The binder, a nanobody, covers a mixed surface of its target, a DUF5130 domain-containing protein from Actinomycetota. In the starting model, CDR2 lies across a strand and a neighbouring helix, CDR3 reaches the N-terminal loop and the hydrophobic side chains beside it, and the framework meets an acidic patch. All structures here are models, and every statement about binding comes from a computed assessment of the interface, with nothing measured.

Target sequence: MPSGDFFTTDEQNQIAKSIAAAEASSDLNFSLYVGELEEGRKDAIKLHKRLENSSATVLVCVDLQNHAIEIVTGSYASSTVDNQACRLAAVSMANAFAINDFVGGFNQAFSVLGAHAYRPKSMTDV

Starting nanobody: DVQLQASGGGSVQAGGSLRLSCVASQNIFRGNTNGWYRQVPGSQRERVALIYQEVPLYAGSVEGRFTISRDNAKNSIYLQMNNLKPEDSAVYYCRAENFNSYWGQGTQVTVSS

Structure prediction before any mutation:
């Protein structure tokens, strides 16, 4: 990661609002890790496993230097935010990052994940 | 100006211990991923330890010997290094990161056999 301020306060606030919106529309927690993933998905799983309320948490990990994206869901979260939702969010981020739209990539990913998290597990519980 | 000041380095014989400290001029460790990195001249900088939402991660070469901690009231992070080996000799840098990255100036650790 390069040193310095690459994201303005407004940009950081936009990303934080996207995360908060996903949480507000669901019963899940969303966390964002931006940093190195030396062991790739193994690092993402190690981080997720020890988070508070991990079963209801969706952890998005982005290693901008190594161009890696990993999304880990807890057991409760995975019933609505399944593997397909995670792949869609990851592809959306990768596409946005490819054109240097980093803020857009984060916002779109949490929008996708939040939309999936809103759906009920069972039609009988509506 | 955000400033990170690393300290606590020095020379020690193999098997010894050192405690590195990194103090920030502002409250930047809370809400960020914080860590320690090291670099030997001529090599790439490598991650030694990080802490994210109170969850530590360690490089395999230091796991069980090093402990990262954070004191938000003192705007500080620490690296307790036990059972030091000559291979641990390097300049150690502290870092606070998330969307942006802030680095300390480094502190030299030299472990002699």
């Amino acid at each position: 990661m390069p040193s310095g301020d690459f994201f303005t306060t407004d940009e950081q606030n936009q990303i934080a609002k996207s995360i908060a919106a996903a949480e507000a529309s669901s019963d899940l927690n969303f966390s964002l890790y931006v940093g190195e993933l030396e062991e790739g998905r193994k690092d993402a799983i190690k981080l997720h496993k020890r988070l508070e309320n991990s079963s209801a948490t969706v952890l998005v990990c982005v290693d901008l230097q190594n161009h890696a994206i990993e999304i880990v869901t807890g057991s409760y979260a995975s019933s609505t935010v399944d593997n397909q939702a995670c792949r869609l969010a990851a592809v959306s981020m990768a596409n946005a990052f490819a054109i240097n739209d980093f803020v857009g990539g984060f916002n779109q990913a949490f929008s996708v994940l939040g939309a999936h998290a809103y759906r009920p597990k069972s039609m009988t519980d509506v | 100006d955000v400033q990170l000041q690393a300290s606590g380095g020095g020379s020690v014989q193999a098997g010894g211990s050192l405690r590195l400290s990194c103090v920030a001029s502002q409250n930047i460790f809370r809400g960020n991923t914080n860590g320690w990195y090291r670099q030997v001249p001529g090599s790439q900088r490598e991650r030694v330890a990080l802490i994210y939402q109170e969850v530590p991660l360690y490089a395999g070469s230091v796991e069980g010997r090093f402990t990262i901690s954070r004191d938000n009231a003192k705007n500080s992070i620490y690296l307790q290094m036990n059972n030091l080996k000559p291979e641990d000799s390097a300049v150690y840098y502290c870092r606070a990161e998330n969307f942006n990255s802030y680095w300390g100036q480094g502190t030299q650790v030299t472990v002699s056999s």

Residues are numbered sequentially along each chain, with no antibody scheme. Swaps are always in the binder, and each mutant is built on and compared with the incumbent, the best design so far.

The Phe99→Val + Ser101→Leu mutant is predicted to lose much of its affinity. In the starting design, Phe99 of CDR3 nestles among the target's Phe7, Gln12, Ile15, Leu32 and Val34, while Ser101 makes a backbone hydrogen bond with target Gly4. The mutant cannot be placed with confidence. Valine is probably too short to fill the ring's place, though the leucine may share the blame.

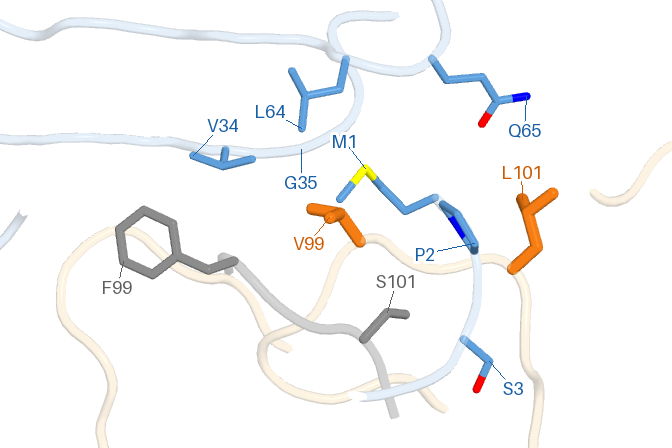
Phe99→Val + Ser101→Leu, overlaid on the starting pose near target Ser3, Val34 and Leu64, with old side chains gray, new ones orange and target residues blue. Only one of the repeated predictions is pictured each time, with dashes for its possible hydrogen bonds; only those that persist from model to model count as bonds in the text.

Under Thr33→Val + Tyr52→Trp, predicted affinity moves sharply upward. Valine in CDR1 rests on target Tyr33, as threonine did. In CDR2, tryptophan gives up the tyrosine's hydrogen bond to the backbone of target Leu32, keeps the packing on Tyr33, Leu47, Leu51 and Leu59, and adds Ser31. A broader ring and a less polar neighbour plausibly suit this greasy patch. Binder Tyr37 and Glu97 also gain hydrogen bonds to target Glu36, while Arg47 loses one. This mutant becomes the incumbent.

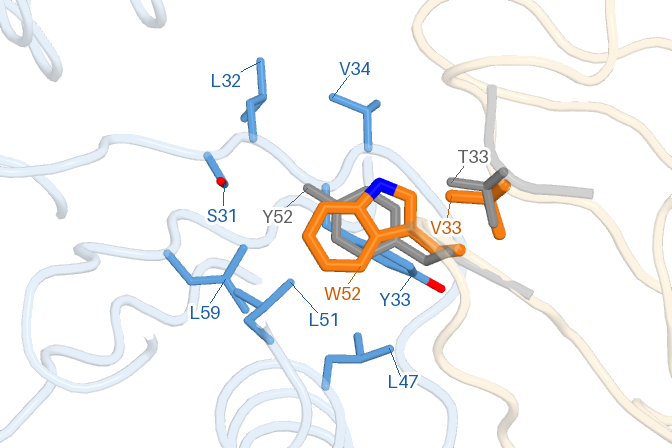
Thr33→Val + Tyr52→Trp beside target Tyr33, Leu47, Leu51 and Leu59.

Modelled binding with Val55→Ile + Asn98→Phe worsens. The CDR2 isoleucine shifts from the target's Leu47 and Arg50 to Arg50 and Leu51, and Phe98 packs against target Val34, which asparagine only grazed. Binder Arg95 gains a salt bridge to target Glu36, but Asn100 loses its hydrogen bond to the backbone of target Phe7. That loss may outweigh the gains.

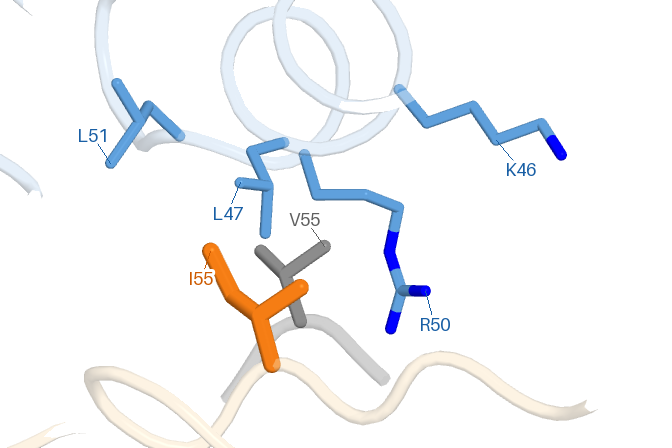
Val55→Ile next to target Lys46, Leu47, Arg50 and Leu51.

With Asn32→Ile + Glu97→Thr, expected affinity falls steeply. Asn32 in CDR1 has no stable contact to lose, whereas Glu97 in CDR3 lies against target Gly35 and hydrogen-bonds to the backbone of Glu36. No reliable pose emerges. Threonine may be too short to reach that loop, although an effect of isoleucine on the shape of CDR1 cannot be excluded.

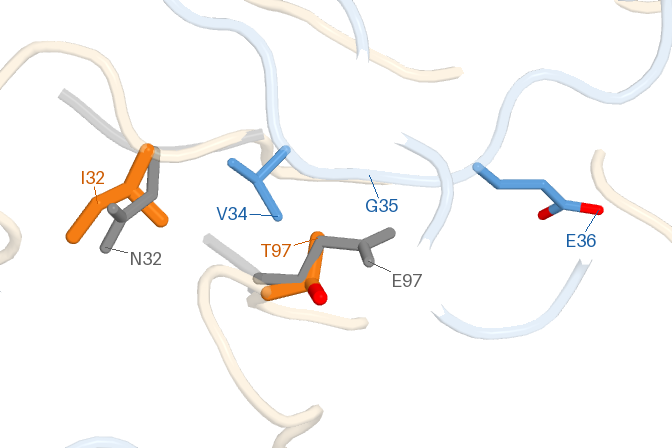
Asn32→Ile + Glu97→Thr, overlaid on the incumbent's pose near target Val34, Gly35 and Glu36.

The Glu97→Thr + Asn98→Phe mutant is expected to lose a great deal of affinity. It removes the same glutamate from the target's Gly35–Glu36 loop and puts a ring in place of an asparagine that hardly meets the target. Again the model settles on no convincing complex. This happens with binder Asn32 intact, which strengthens the suspicion that Glu97 matters.

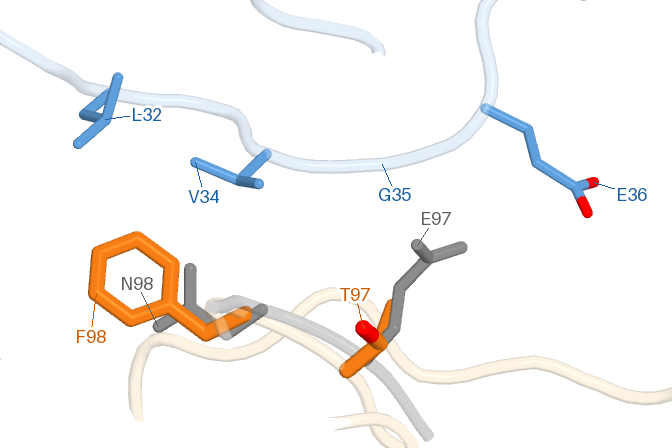
Glu97→Thr + Asn98→Phe near target Leu32, Val34, Gly35 and Glu36.

Under Val55→Ile + Glu97→Thr + Asn100→Arg, computed affinity moves downward. Ile55 adds target Leu51 to the valine's contacts, but Thr97 leaves the Gly35–Glu36 loop and merely brushes Val34. Arg100 trades the asparagine's hold on target Phe6 and the Phe7 backbone for a salt bridge with Asp5 and a backbone bond with Gly4. The new charge pair apparently does not repay what is lost.

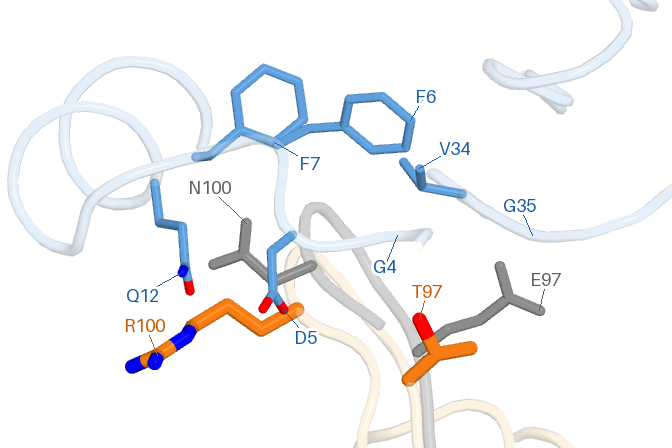
Asn100→Arg + Glu97→Thr beside target Gly4, Asp5, Phe6, Phe7 and Val34.

Predicted binding with Arg95→Tyr + Phe99→Trp worsens greatly. Tyr95 only skims target Glu36, much as arginine did. Trp99 keeps the target's Phe7, Gln12 and Ile15 and hydrogen-bonds to Gln12, yet loses Leu32, Val34 and Phe106, suggesting that it is too bulky to sit as deep as phenylalanine. Binder Glu97 and Asn100 also lose their hydrogen bonds to the target backbone.

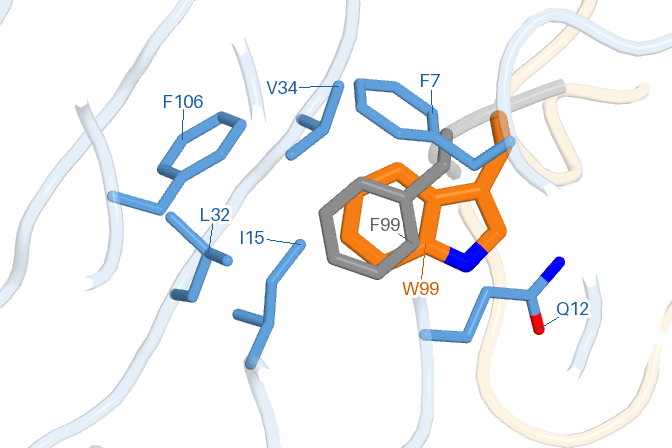
Phe99→Trp among target Phe7, Gln12, Ile15, Leu32, Val34 and Phe106.

When the binder takes Asn98→Gly + Phe99→Glu, its modelled affinity falls. Gly98 makes only glancing contact with target Asp5 and Phe6. Glu99 abandons the hydrophobic pocket for a backbone bond with Asp5, as might be expected of a charge that is costly to bury. The whole pose shifts, and binder Tyr37, Trp52 and Glu97 each lose packing.

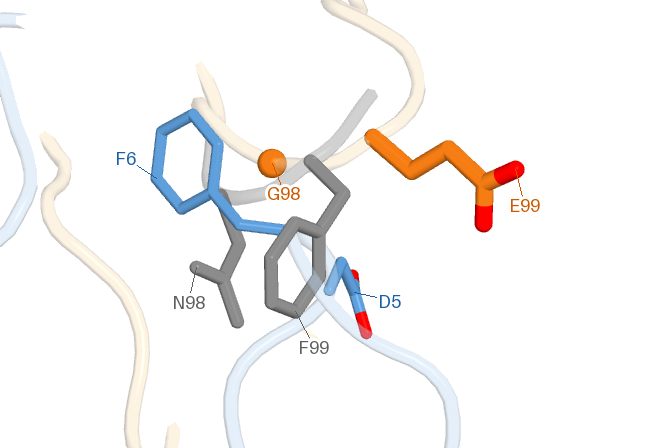
Asn98→Gly + Phe99→Glu near target Asp5 and Phe6, with the incumbent overlaid on the mutant's pose.

The Phe29→Asn + Val55→Ile + Asn98→Phe mutant is predicted to gain affinity. Ile55 again meets target Arg50 and Leu51, and binder Arg95 again pairs with target Glu36. This time Phe98 reaches the target's Phe6 and Phe7 as well as Val34, and Asn100 keeps its backbone bond. Only Phe29→Asn separates this from the earlier Val55→Ile + Asn98→Phe mutant, so it makes the difference in this setting. Neither residue at this CDR1 position touches the target steadily, and the contacts do not reveal how it acts. All three swaps enter the incumbent.

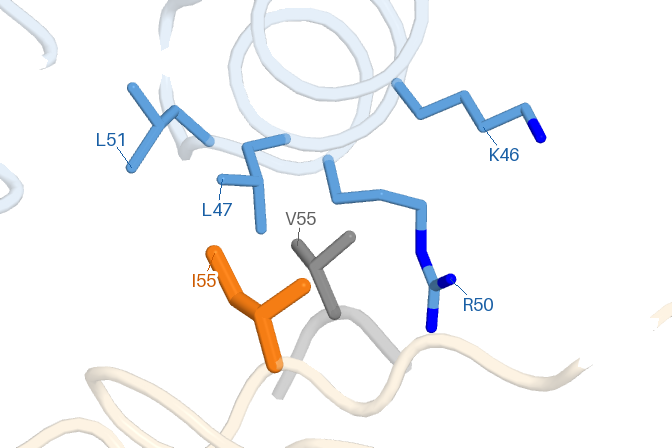
Val55→Ile against target Lys46, Leu47, Arg50 and Leu51.

Under Leu57→Ala + Arg95→Thr, expected affinity moves far downward. In the incumbent, Leu57 of CDR2 leans on the target helix at Lys46 and Leu47, and Arg95 of CDR3 has its salt bridge to target Glu36 and a hydrogen bond to Gln65. The mutant has no dependable pose. Both replacements are much shorter and probably weaken two separate holds at once.

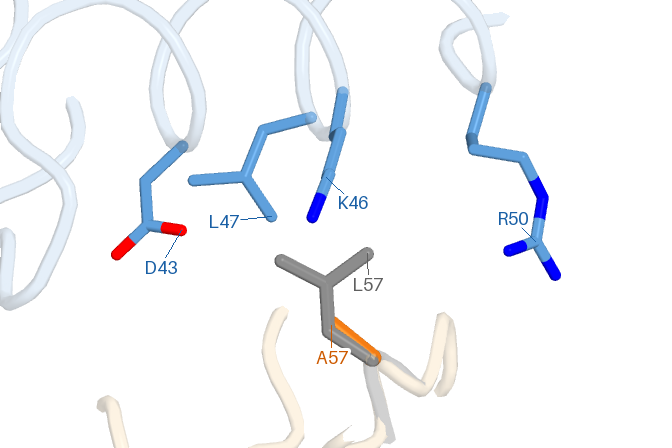
Leu57→Ala, overlaid on the incumbent's pose near target Asp43, Lys46, Leu47 and Arg50.

Computed binding with Arg95→Asn + Glu97→His worsens. Asn95 makes no lasting contact, so the salt bridge goes. His97 still lies on target Gly35 and Glu36 and avoids placing one acid near another, but lacks the glutamate's backbone hydrogen bond. That relief and a new bond from binder Ser101 to target Gln65 seem too little to compensate.

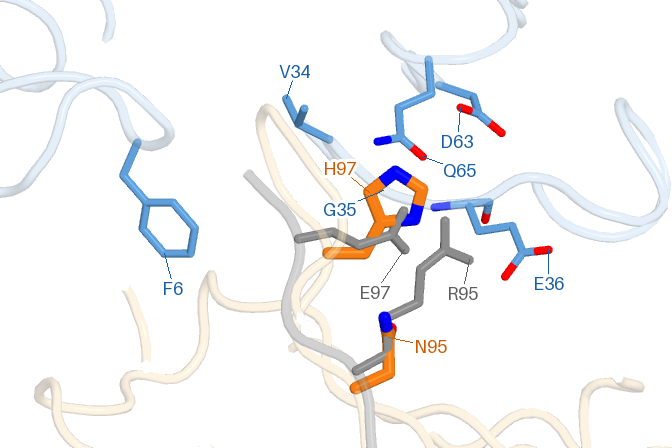
Arg95→Asn + Glu97→His near target Gly35, Glu36 and Gln65.

With Leu50→Val + Phe98→Tyr, predicted affinity rises. Position 50 in CDR2 only grazes target Tyr33 before and after. Tyr98 leaves the target's Phe6, Phe7 and Val34 for Gln12, a polar neighbour that may suit a ring with a hydroxyl. Binder Asn100 gains packing on target Asp5, and binder Asp1 makes a backbone hydrogen bond to it despite their like charges. Neither swap can be credited alone, and both are carried forward.

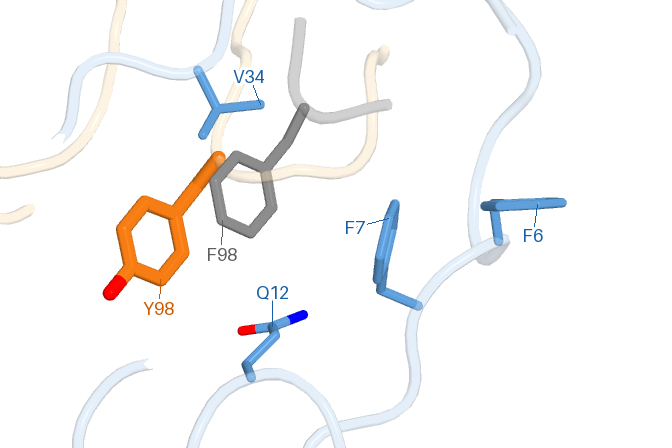
Phe98→Tyr beside target Phe6, Phe7, Gln12 and Val34.

The Ile55→Lys + Asn100→Trp mutant is predicted to suffer a large loss of affinity. The incumbent's Ile55 covers target Leu47, Arg50 and Leu51, and Asn100 fits along the target's Gly4 to Phe7, bonding to the backbone of Phe6 and Phe7. The mutant's placement is uncertain. Lysine would bring positive charge close to target Arg50, and tryptophan cannot reproduce the small amide's bonding, so either could be responsible.

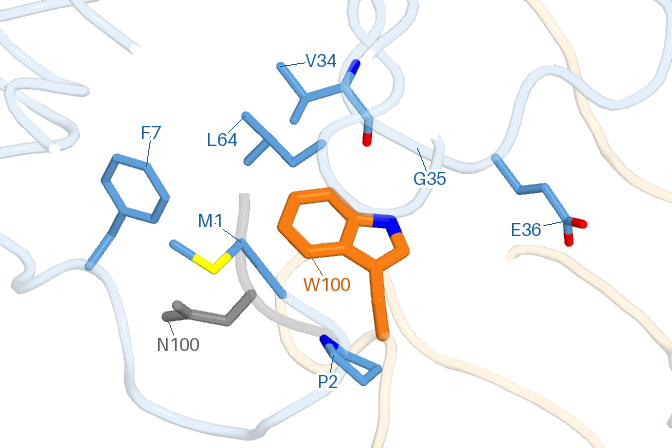
Ile55→Lys + Asn100→Trp, shown at position 100 on the incumbent's pose near target Phe7, Val34 and Glu36.

Under Gln53→Leu + Glu97→Thr, modelled affinity moves downward. Position 53 in CDR2 stays at the fringe, just reaching target Leu51 with either side chain. Thr97 once more loses target Gly35 and the Glu36 backbone and only skirts Val34. This is the likelier cause, since every mutant carrying it ranks below its incumbent.

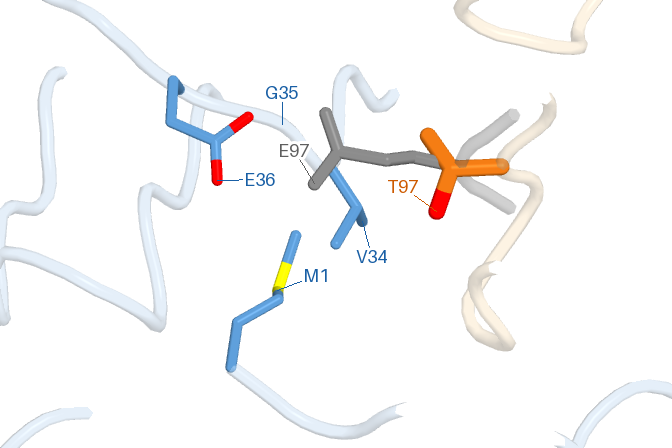
Gln53→Leu + Glu97→Thr, shown at position 97 near target Val34, Gly35 and Glu36.

Expected binding with Arg95→Tyr + Asn100→Glu worsens markedly. Tyr95 forfeits the bonds to target Glu36 and Gln65. Glu100 keeps only a faint touch on target Phe6, perhaps repelled by nearby Asp5. Binder Asp1 and Glu97 lose their hydrogen bonds too, so the damage extends beyond the swapped positions.

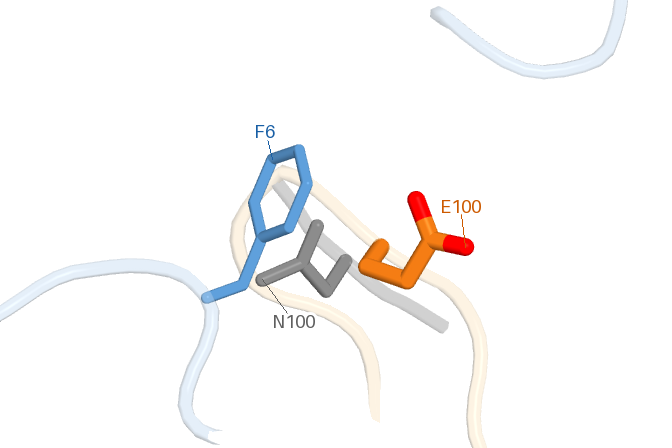
Arg95→Tyr + Asn100→Glu, shown at position 100 near target Phe6, with the incumbent overlaid on the mutant's pose.

When the binder takes Ile55→Val + Leu57→Phe + Ser101→Asn, its computed affinity falls heavily. Ile55 and Leu57 together cover the target helix from Asp43 to Leu51, while Ser101 lightly meets target Ser3 and Gly4. The model yields no trustworthy pose. Valine served at position 55 in earlier incumbents, so suspicion falls more on a rigid ring at 57 or a larger side chain at 101.

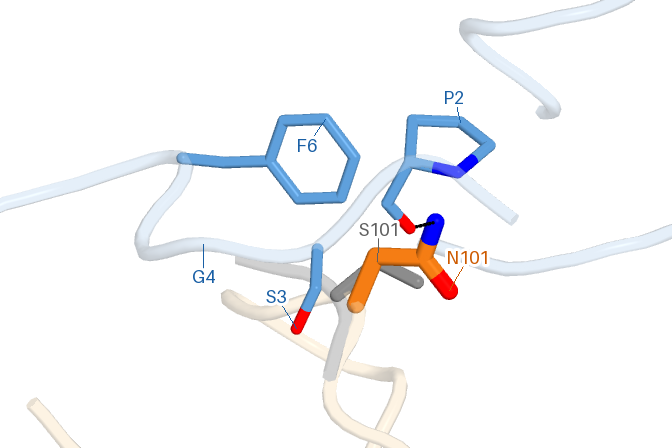
Ile55→Val + Leu57→Phe + Ser101→Asn, shown at position 101 near target Pro2, Ser3, Gly4 and Phe6.

The best design overall is the incumbent produced by Leu50→Val + Phe98→Tyr. Relative to the start it carries Phe29→Asn + Thr33→Val + Leu50→Val + Tyr52→Trp + Val55→Ile + Asn98→Tyr. It is predicted to bind far better, with a confidently modelled interface.

Final nanobody: DVQLQASGGGSVQAGGSLRLSCVASQNINRGNVNGWYRQVPGSQRERVAVIWQEIPLYAGSVEGRFTISRDNAKNSIYLQMNNLKPEDSAVYYCRAEYFNSYWGQGTQVTVSS

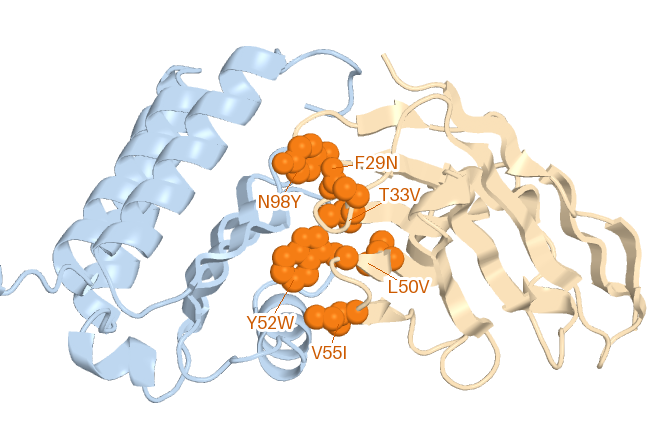
The whole final complex, with the target pale blue, the binder pale orange and side chains that differ from the start as orange spheres.

The predictions favor a binder that fills two hydrophobic sites and makes well-placed polar bonds around them, though the swaps come in groups and most single-position preferences are inferred. One site, around target Tyr33, Leu47, Leu51 and Leu59, suits a broad aromatic such as Trp52, with Val33 alongside and aliphatic Ile55 and Leu57 along the helix. The other, lined by target Phe7, Ile15, Leu32, Val34 and Phe106, suits Phe99, with Tyr98 nearby on target Gln12.

Among the polar contacts, the models favor a small amide at binder position 100 for the backbone of target Phe6 and Phe7, Glu97 for the backbone of Glu36, and Arg95 for its charge. Binder Tyr37 and Arg47 also engage the acidic patch and Tyr102 bonds to target Asp5, but these positions are untested. Away from the contacts, asparagine is preferred to phenylalanine at binder position 29 in the one setting compared. The changes to avoid are a smaller, bulkier or charged residue at 99, a bulky or charged one at 100, threonine or histidine at 97, loss of the arginine at 95, lysine at 55, and alanine or a ring at 57.